Editing a nanobody against a Staphylococcus phage protein

The nanobody studied here covers a patch near the C-terminus of a Staphylococcus phage protein. The patch consists of a short, mostly acidic helix, the end of the strand leading into it, and neighboring loops. All structures described are computed, and every verdict on binding is a prediction drawn from a model of the interface, not a measurement.

Target sequence: MKNETLVIQIQDRRYFEETDELGRNYIGYSPDLSDEQIYEAARGFWSLNPSRVFQIDRIFVVYNDRIVLEANLTGLQRIHNGRYYFTGDIINNSEYVGKNIRLNKSQNRVNYIDTLELEDRIY

Starting nanobody, numbered sequentially along the chain: EVQLVESGGGLVQTGDSLRLSCAASGSTSNALSMAWFRQAPGKQRELVARVYSDGGTRYADFAKVRFTISRDTAKQTVYLQMSSLRPEDTAVYYCAVRTRSGRYWGQGTQVTVSS

Predicted starting complex, target first:
């Protein structure tokens, strides 16, 4: 069993007319968000593999290759058709937030990275 | 517990191509990423290229156009195809592998590019 880091790539902030199941009328990132706002923007809704999520040891939220939030996973809630939102504890004073991470260009916005390989990806 | 043996170096002329190979043996079932580094006389060792466990690659700026890293997992071998070689590519080229027990280095293979 190997430990993985869950990487969630988020894009530019967008707004919508209707709210979602988390009460949000938005998705995405903007530069002046608080850690709590980044967390709310990033926690769903994702196509996740629950059996694989059991093996993660942390979550990175990434915008334009930069790690903008680190969190622990504390829960996972299914909404429908393999889509989920997570709950987690924000990691304060993260050694990783502010650094960049190299990801494979052909991958989806949700990535599972072997945690031992982070040393070769962080720059 | 992992041994790396580089091959394919030599003396070539400007404009030539070379293919370096690095065979890994020992406890290689744990291999994650593999990479090529180089060190020219009087300079620090520098990354040339890396291939990650998911198949993604990274290249140093000087290598992006002229060099290609590839990996044969069945043979536990990583390759570096070097094209359009220049005298500034003269260096000892080292293979490296990251495993769950640490990073291992090969002995190096000399590449010399004459003008």

In the starting model, the nanobody's binding loops converge on the target helix. Target D120 is met by S33 of CDR1, R50 and Y52 of CDR2, and R98 of CDR3, which also pairs with target E119. Binder S53 hydrogen bonds to target E117, binder D54 pairs with target R121, and binder L32 and R100 cover target D114 and L116. Each variant makes one edit to the running best, initially this design.

The Y52H variant scores far below the starting design. The binder's tyrosine lies against target E117, D120 and R121 and hydrogen bonds to the backbone of D120. Histidine yields no reliable model of the complex, so its smaller, more polar ring may cover the helix poorly.

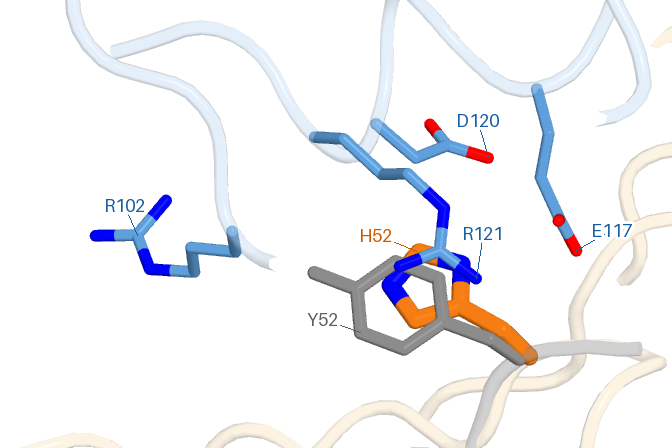
Y52H is overlaid on the earlier pose near target E117, D120 and R121, with the old side chain gray, the new one orange and target residues blue. The close-ups each come from a single predicted structure, whose polar contacts are dashed; the text goes by what most predictions agree on, which may be fewer bonds.

S33H is predicted to diminish binding greatly. The binder's serine hydrogen bonds to target D120, whereas the histidine variant cannot be placed with confidence. A bulky ring may not fit so close to the helix.

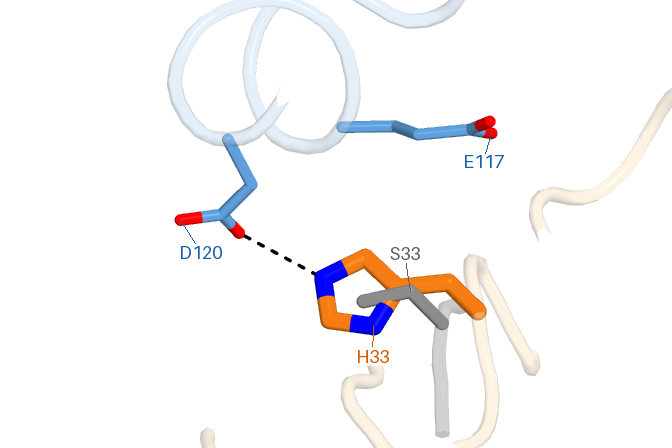
S33H is shown beside target E117 and D120.

With Y52D, the nanobody is expected to be a much weaker binder. No dependable complex emerges. Aspartate gives up the aromatic surface and would bring a negative charge toward target E117 and D120, both plausible costs.

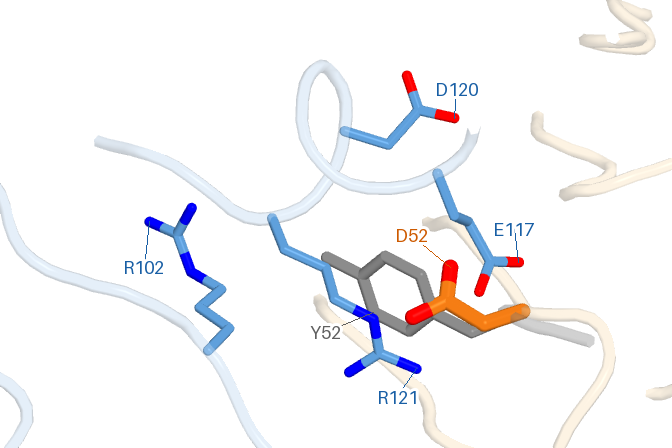
Y52D is overlaid on the earlier pose with target R102, E117, D120 and R121.

S53N is predicted to be very harmful. Binder S53 hydrogen bonds to target E117 through both backbone and side chain, and the variant has no convincing bound position. Asparagine can also donate hydrogen bonds, but its extra length probably spoils this close arrangement.

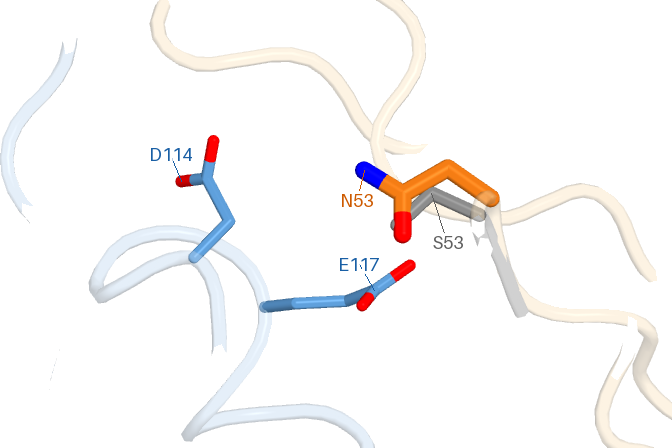
S53N is superimposed on the earlier pose near target D114 and E117.

The G56L variant is predicted to bind more tightly. Glycine at this CDR2 position only grazes target N104, while leucine rests against target R102 and L103. The gain probably comes from burying nonpolar surface on this loop, where even arginine offers a hydrocarbon stretch to lean on. G56L is carried forward in the new running best.

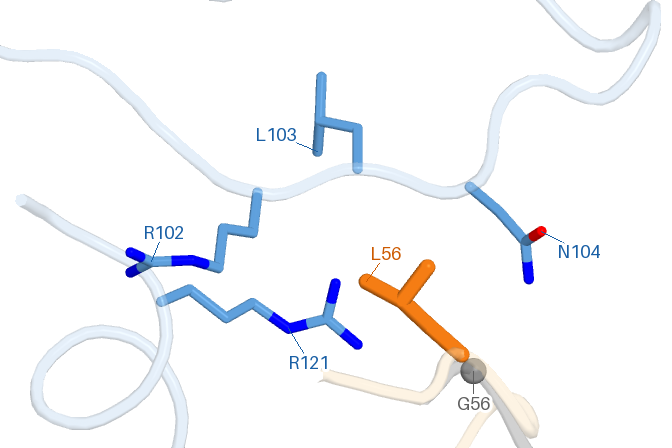
G56L is shown with target R102, L103, N104 and R121.

Y52F is predicted to be harmless, scoring about level with the running best. Phenylalanine keeps the packing against target E117, D120 and R121 but lacks the hydroxyl for the backbone hydrogen bond. Elsewhere, binder S33 loses its bond to target D120 and binder R98 loses some packing, while binder L32 reaches target E117. The ring seems to matter more than the hydroxyl. With no gain, tyrosine stays.

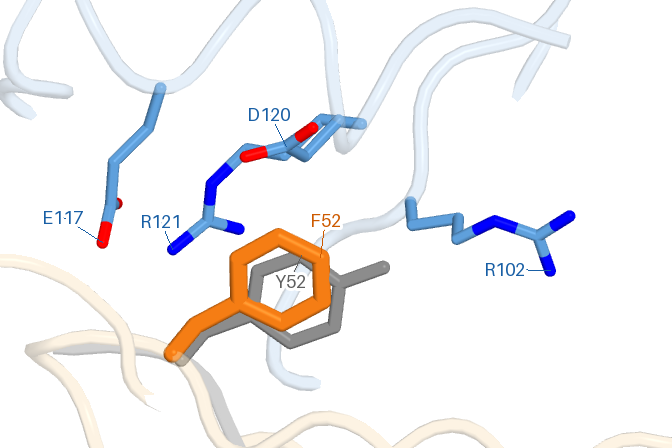
Y52F appears among target R102, E117, D120 and R121.

The Y52L variant is predicted to bind more weakly. Leucine still touches target E117 and R121 but loses both the packing and the hydrogen bond at target D120. Comparison with phenylalanine suggests that hydrophobicity alone is insufficient and that a broad, flat ring spans the helix better.

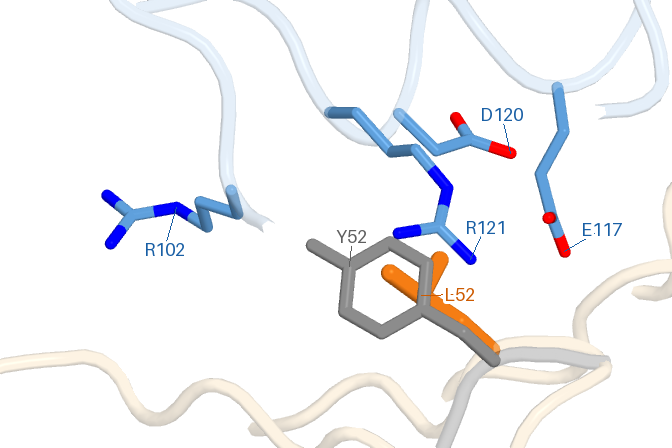
Y52L is shown with target R102, E117, D120 and R121.

R50Q scores far below the running best. The binder's arginine lies against target D120 and forms a salt bridge with it, whereas neutral glutamine scarcely reaches it. Binder S33 also loses its bond to target D120, and binder R98 parts from target E119, suggesting a disturbance that spreads along the helix.

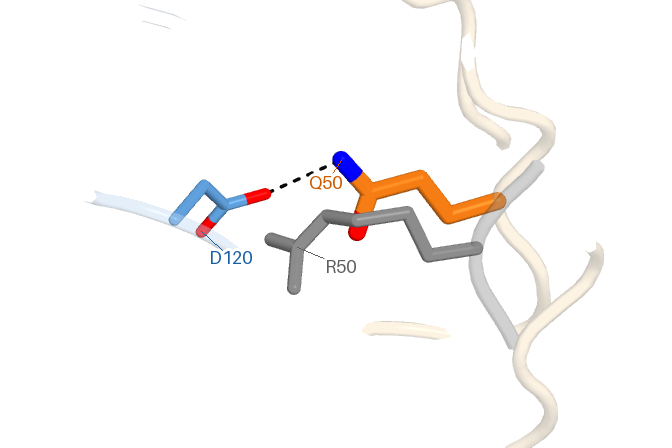
R50Q is shown beside target D120.

S33N is predicted to boost binding. Asparagine preserves the hydrogen bond that serine makes to target D120 and also bonds to target E117, although binder R98 loses its packing against target E119. The amide appears to have the reach to link these acidic residues without the bulk of histidine. S33N joins G56L in the running best.

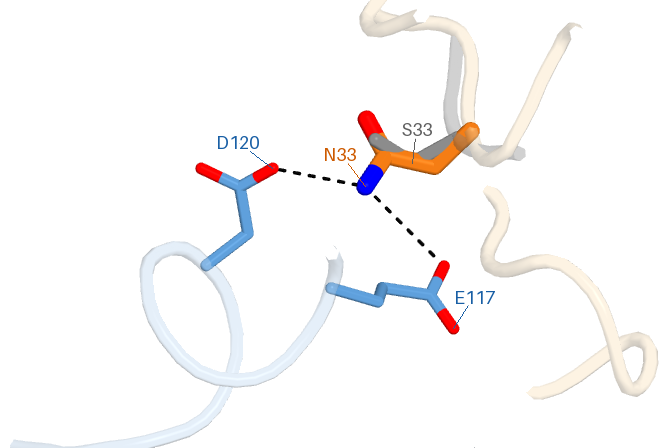
S33N appears with target E117 and D120.

With L56V, the nanobody is predicted to bind far more weakly. The side chain's contacts shift from target R102 and L103 to L103 and N104. Binder Y52 now touches target R102, but apparently does not compensate. Valine is shorter and branches nearer the backbone, so leucine's benefit probably depends on its reach and shape.

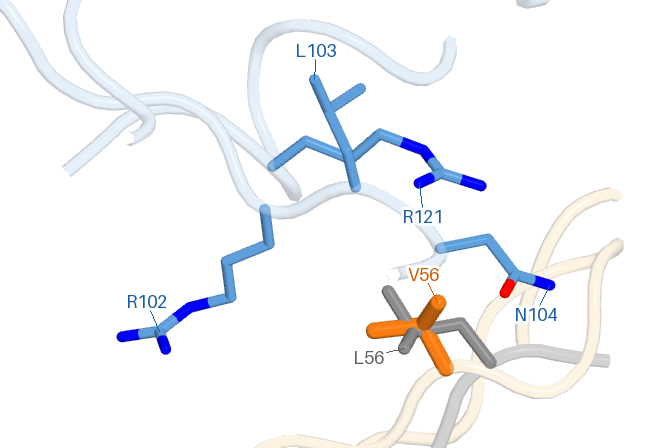
L56V is shown with target R102, L103, N104 and R121.

N33D is predicted to diminish binding sharply. Aspartate loses the hydrogen bonds to target E117 and D120 and only brushes E117. Neighboring contacts rearrange, with binder R50 and Y52 loosening their hold on target D120. Since aspartate resembles asparagine in shape, the likely cause is the exchange of a hydrogen bond donor for a negative charge beside acidic residues.

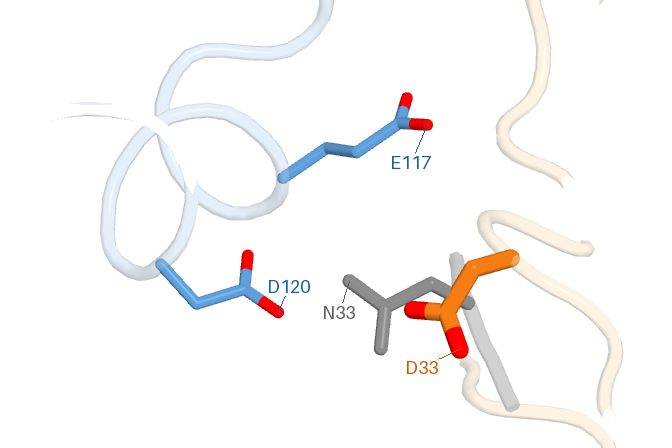
N33D is shown beside target E117 and D120.

The R100G variant is expected to be a far weaker binder. In the running best, this CDR3 arginine forms a salt bridge with target D114 and lies against target N3 and L116. Glycine removes the side chain and may make the loop more flexible, and no trustworthy complex results.

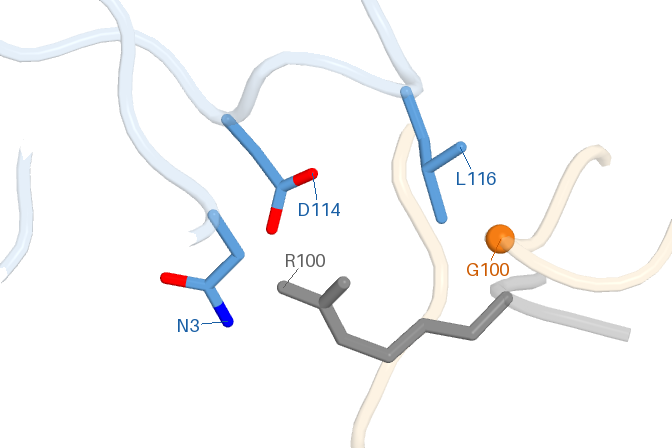
R100G is overlaid on the earlier pose with target N3, D114 and L116.

R50Y is predicted to be very harmful. In the current running best, binder R50 rests against target D120, though without a modeled salt bridge. Tyrosine hardly meets that residue, while binder N33 loses its bond to target E117 and binder L32 leaves target L116. A rigid, neutral ring seems a poor substitute for a flexible, positive chain.

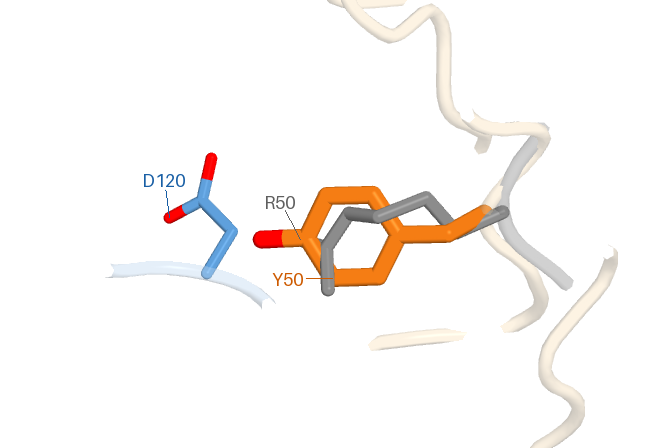
R50Y appears next to target D120.

Y52R scores far below the running best. Arginine might seem suited to target E117 and D120, but the tyrosine it replaces also lies against positively charged target R121. The variant gives no reliable complex, so loss of the ring and charge repulsion remain only possible explanations.

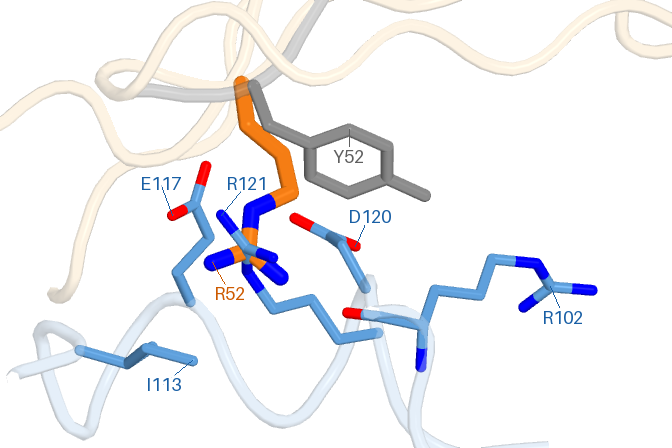
Y52R is superimposed on the earlier pose with target R102, I113, E117, D120 and R121.

The R50K variant is predicted to bind much more weakly. Lysine replaces arginine's packing against target D120 with a salt bridge, yet D120 loses its hydrogen bond from binder N33 and the salt bridge it makes with binder R103 in the running best. Positive charge alone seems insufficient, and arginine may fit better among the other residues sharing this partner.

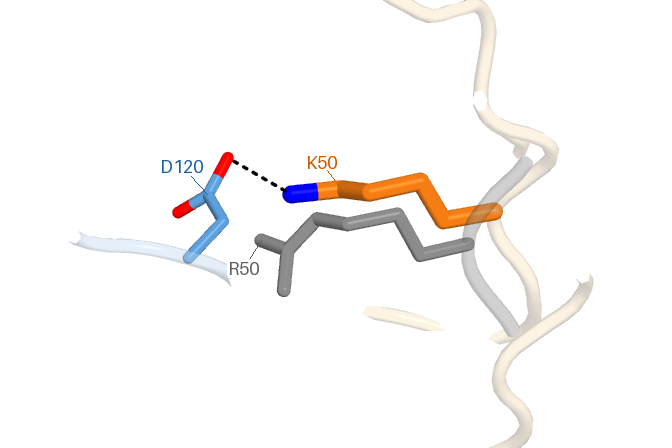
R50K is shown with target D120.

R100F is predicted to diminish binding. Phenylalanine retains contact with target L116 but loses target N3 and the salt bridge to target D114. It apparently reproduces only part of arginine's role, the nonpolar packing.

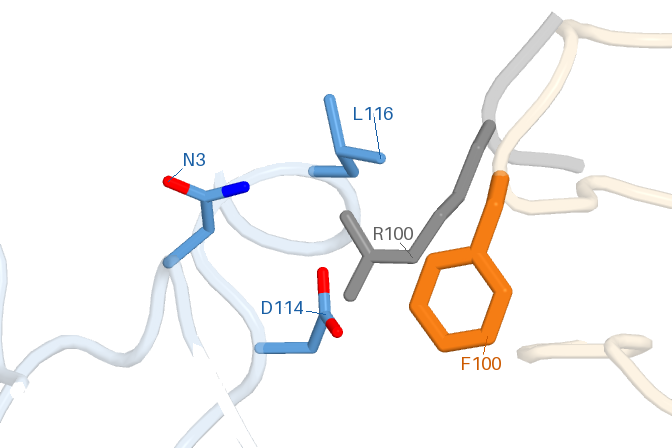
R100F appears with target N3, D114 and L116.

R50Q, now made with S33N in place, again scores far below the running best. Glutamine makes only glancing contact with target D120, where arginine lies against it. This time no other contacts change, which suggests that the binder's arginine matters in its own right.

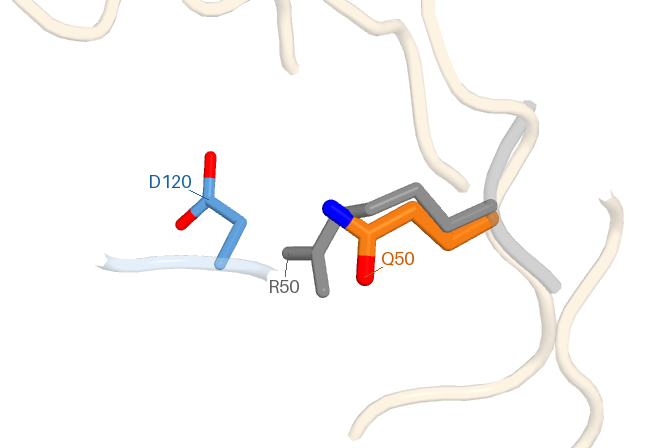
R50Q is drawn alongside target D120.

With R103W, the nanobody is expected to be a much weaker binder. This CDR3 arginine forms a salt bridge with target D120, while tryptophan finds no lasting contact. Binder N33, R50 and R98 also lose contacts with target E117, D120 and E119, respectively. New contacts elsewhere do not appear to offset the damage to this polar network.

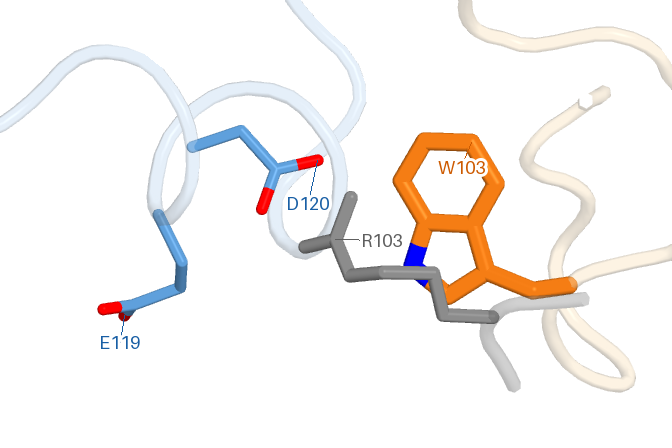
Binder edit R103W is shown with target E119 and D120.

The R100W variant is predicted to bind more weakly. Tryptophan stays against target L116 and hydrogen bonds to target D114, but loses target N3. A neutral hydrogen bond probably cannot replace the salt bridge. Both aromatic replacements fare less badly than glycine, consistent with some value in covering target L116.

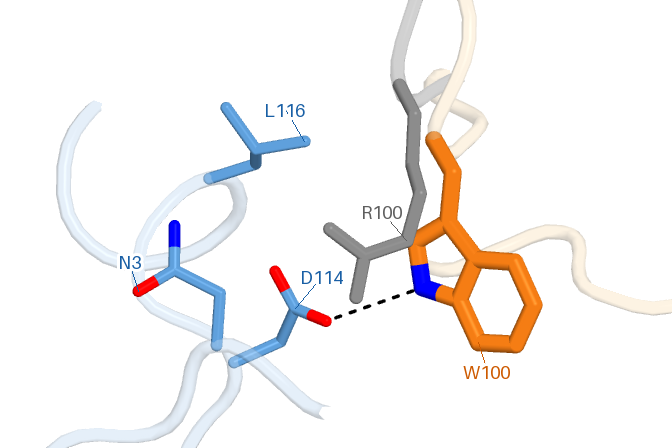
R100W is shown beside target N3, D114 and L116.

The best design overall is S33N/G56L. It is predicted to bind more tightly than the starting nanobody, with moderate confidence in its modeled interface.

Final sequence: EVQLVESGGGLVQTGDSLRLSCAASGSTSNALNMAWFRQAPGKQRELVARVYSDGLTRYADFAKVRFTISRDTAKQTVYLQMSSLRPEDTAVYYCAVRTRSGRYWGQGTQVTVSS

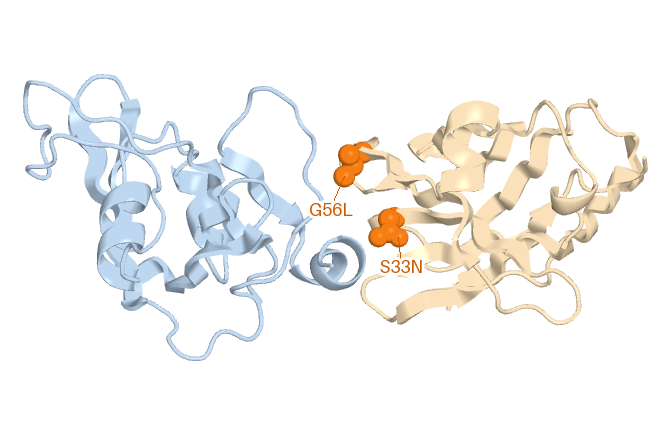
The whole final complex shows the target in pale blue and the binder in pale orange, with the S33N/G56L side chains as orange spheres.

The predictions favor a binder that meets the acidic helix with well-placed hydrogen bond donors and arginines. Around target E117 and D120, they favor asparagine at binder position 33, serine at 53, and arginine at 50 and 103, with tyrosine or phenylalanine at 52 lying across the helix. At the edges, they favor leucine at binder position 56 against target R102 and L103, and arginine at binder position 100 to pair with target D114 while covering L116. Binder L32, D54, R58 and R98 also make contacts, but their importance is untested.

The changes to avoid are negative charge at binder position 33 or 52, histidine at either, a nonaromatic residue at 52, and loss of arginine at 50, 100 or 103. Even the conservative edits R50K, S53N and L56V are predicted to be very harmful, so this surface appears to select for the length and shape of a side chain as well as its chemical class.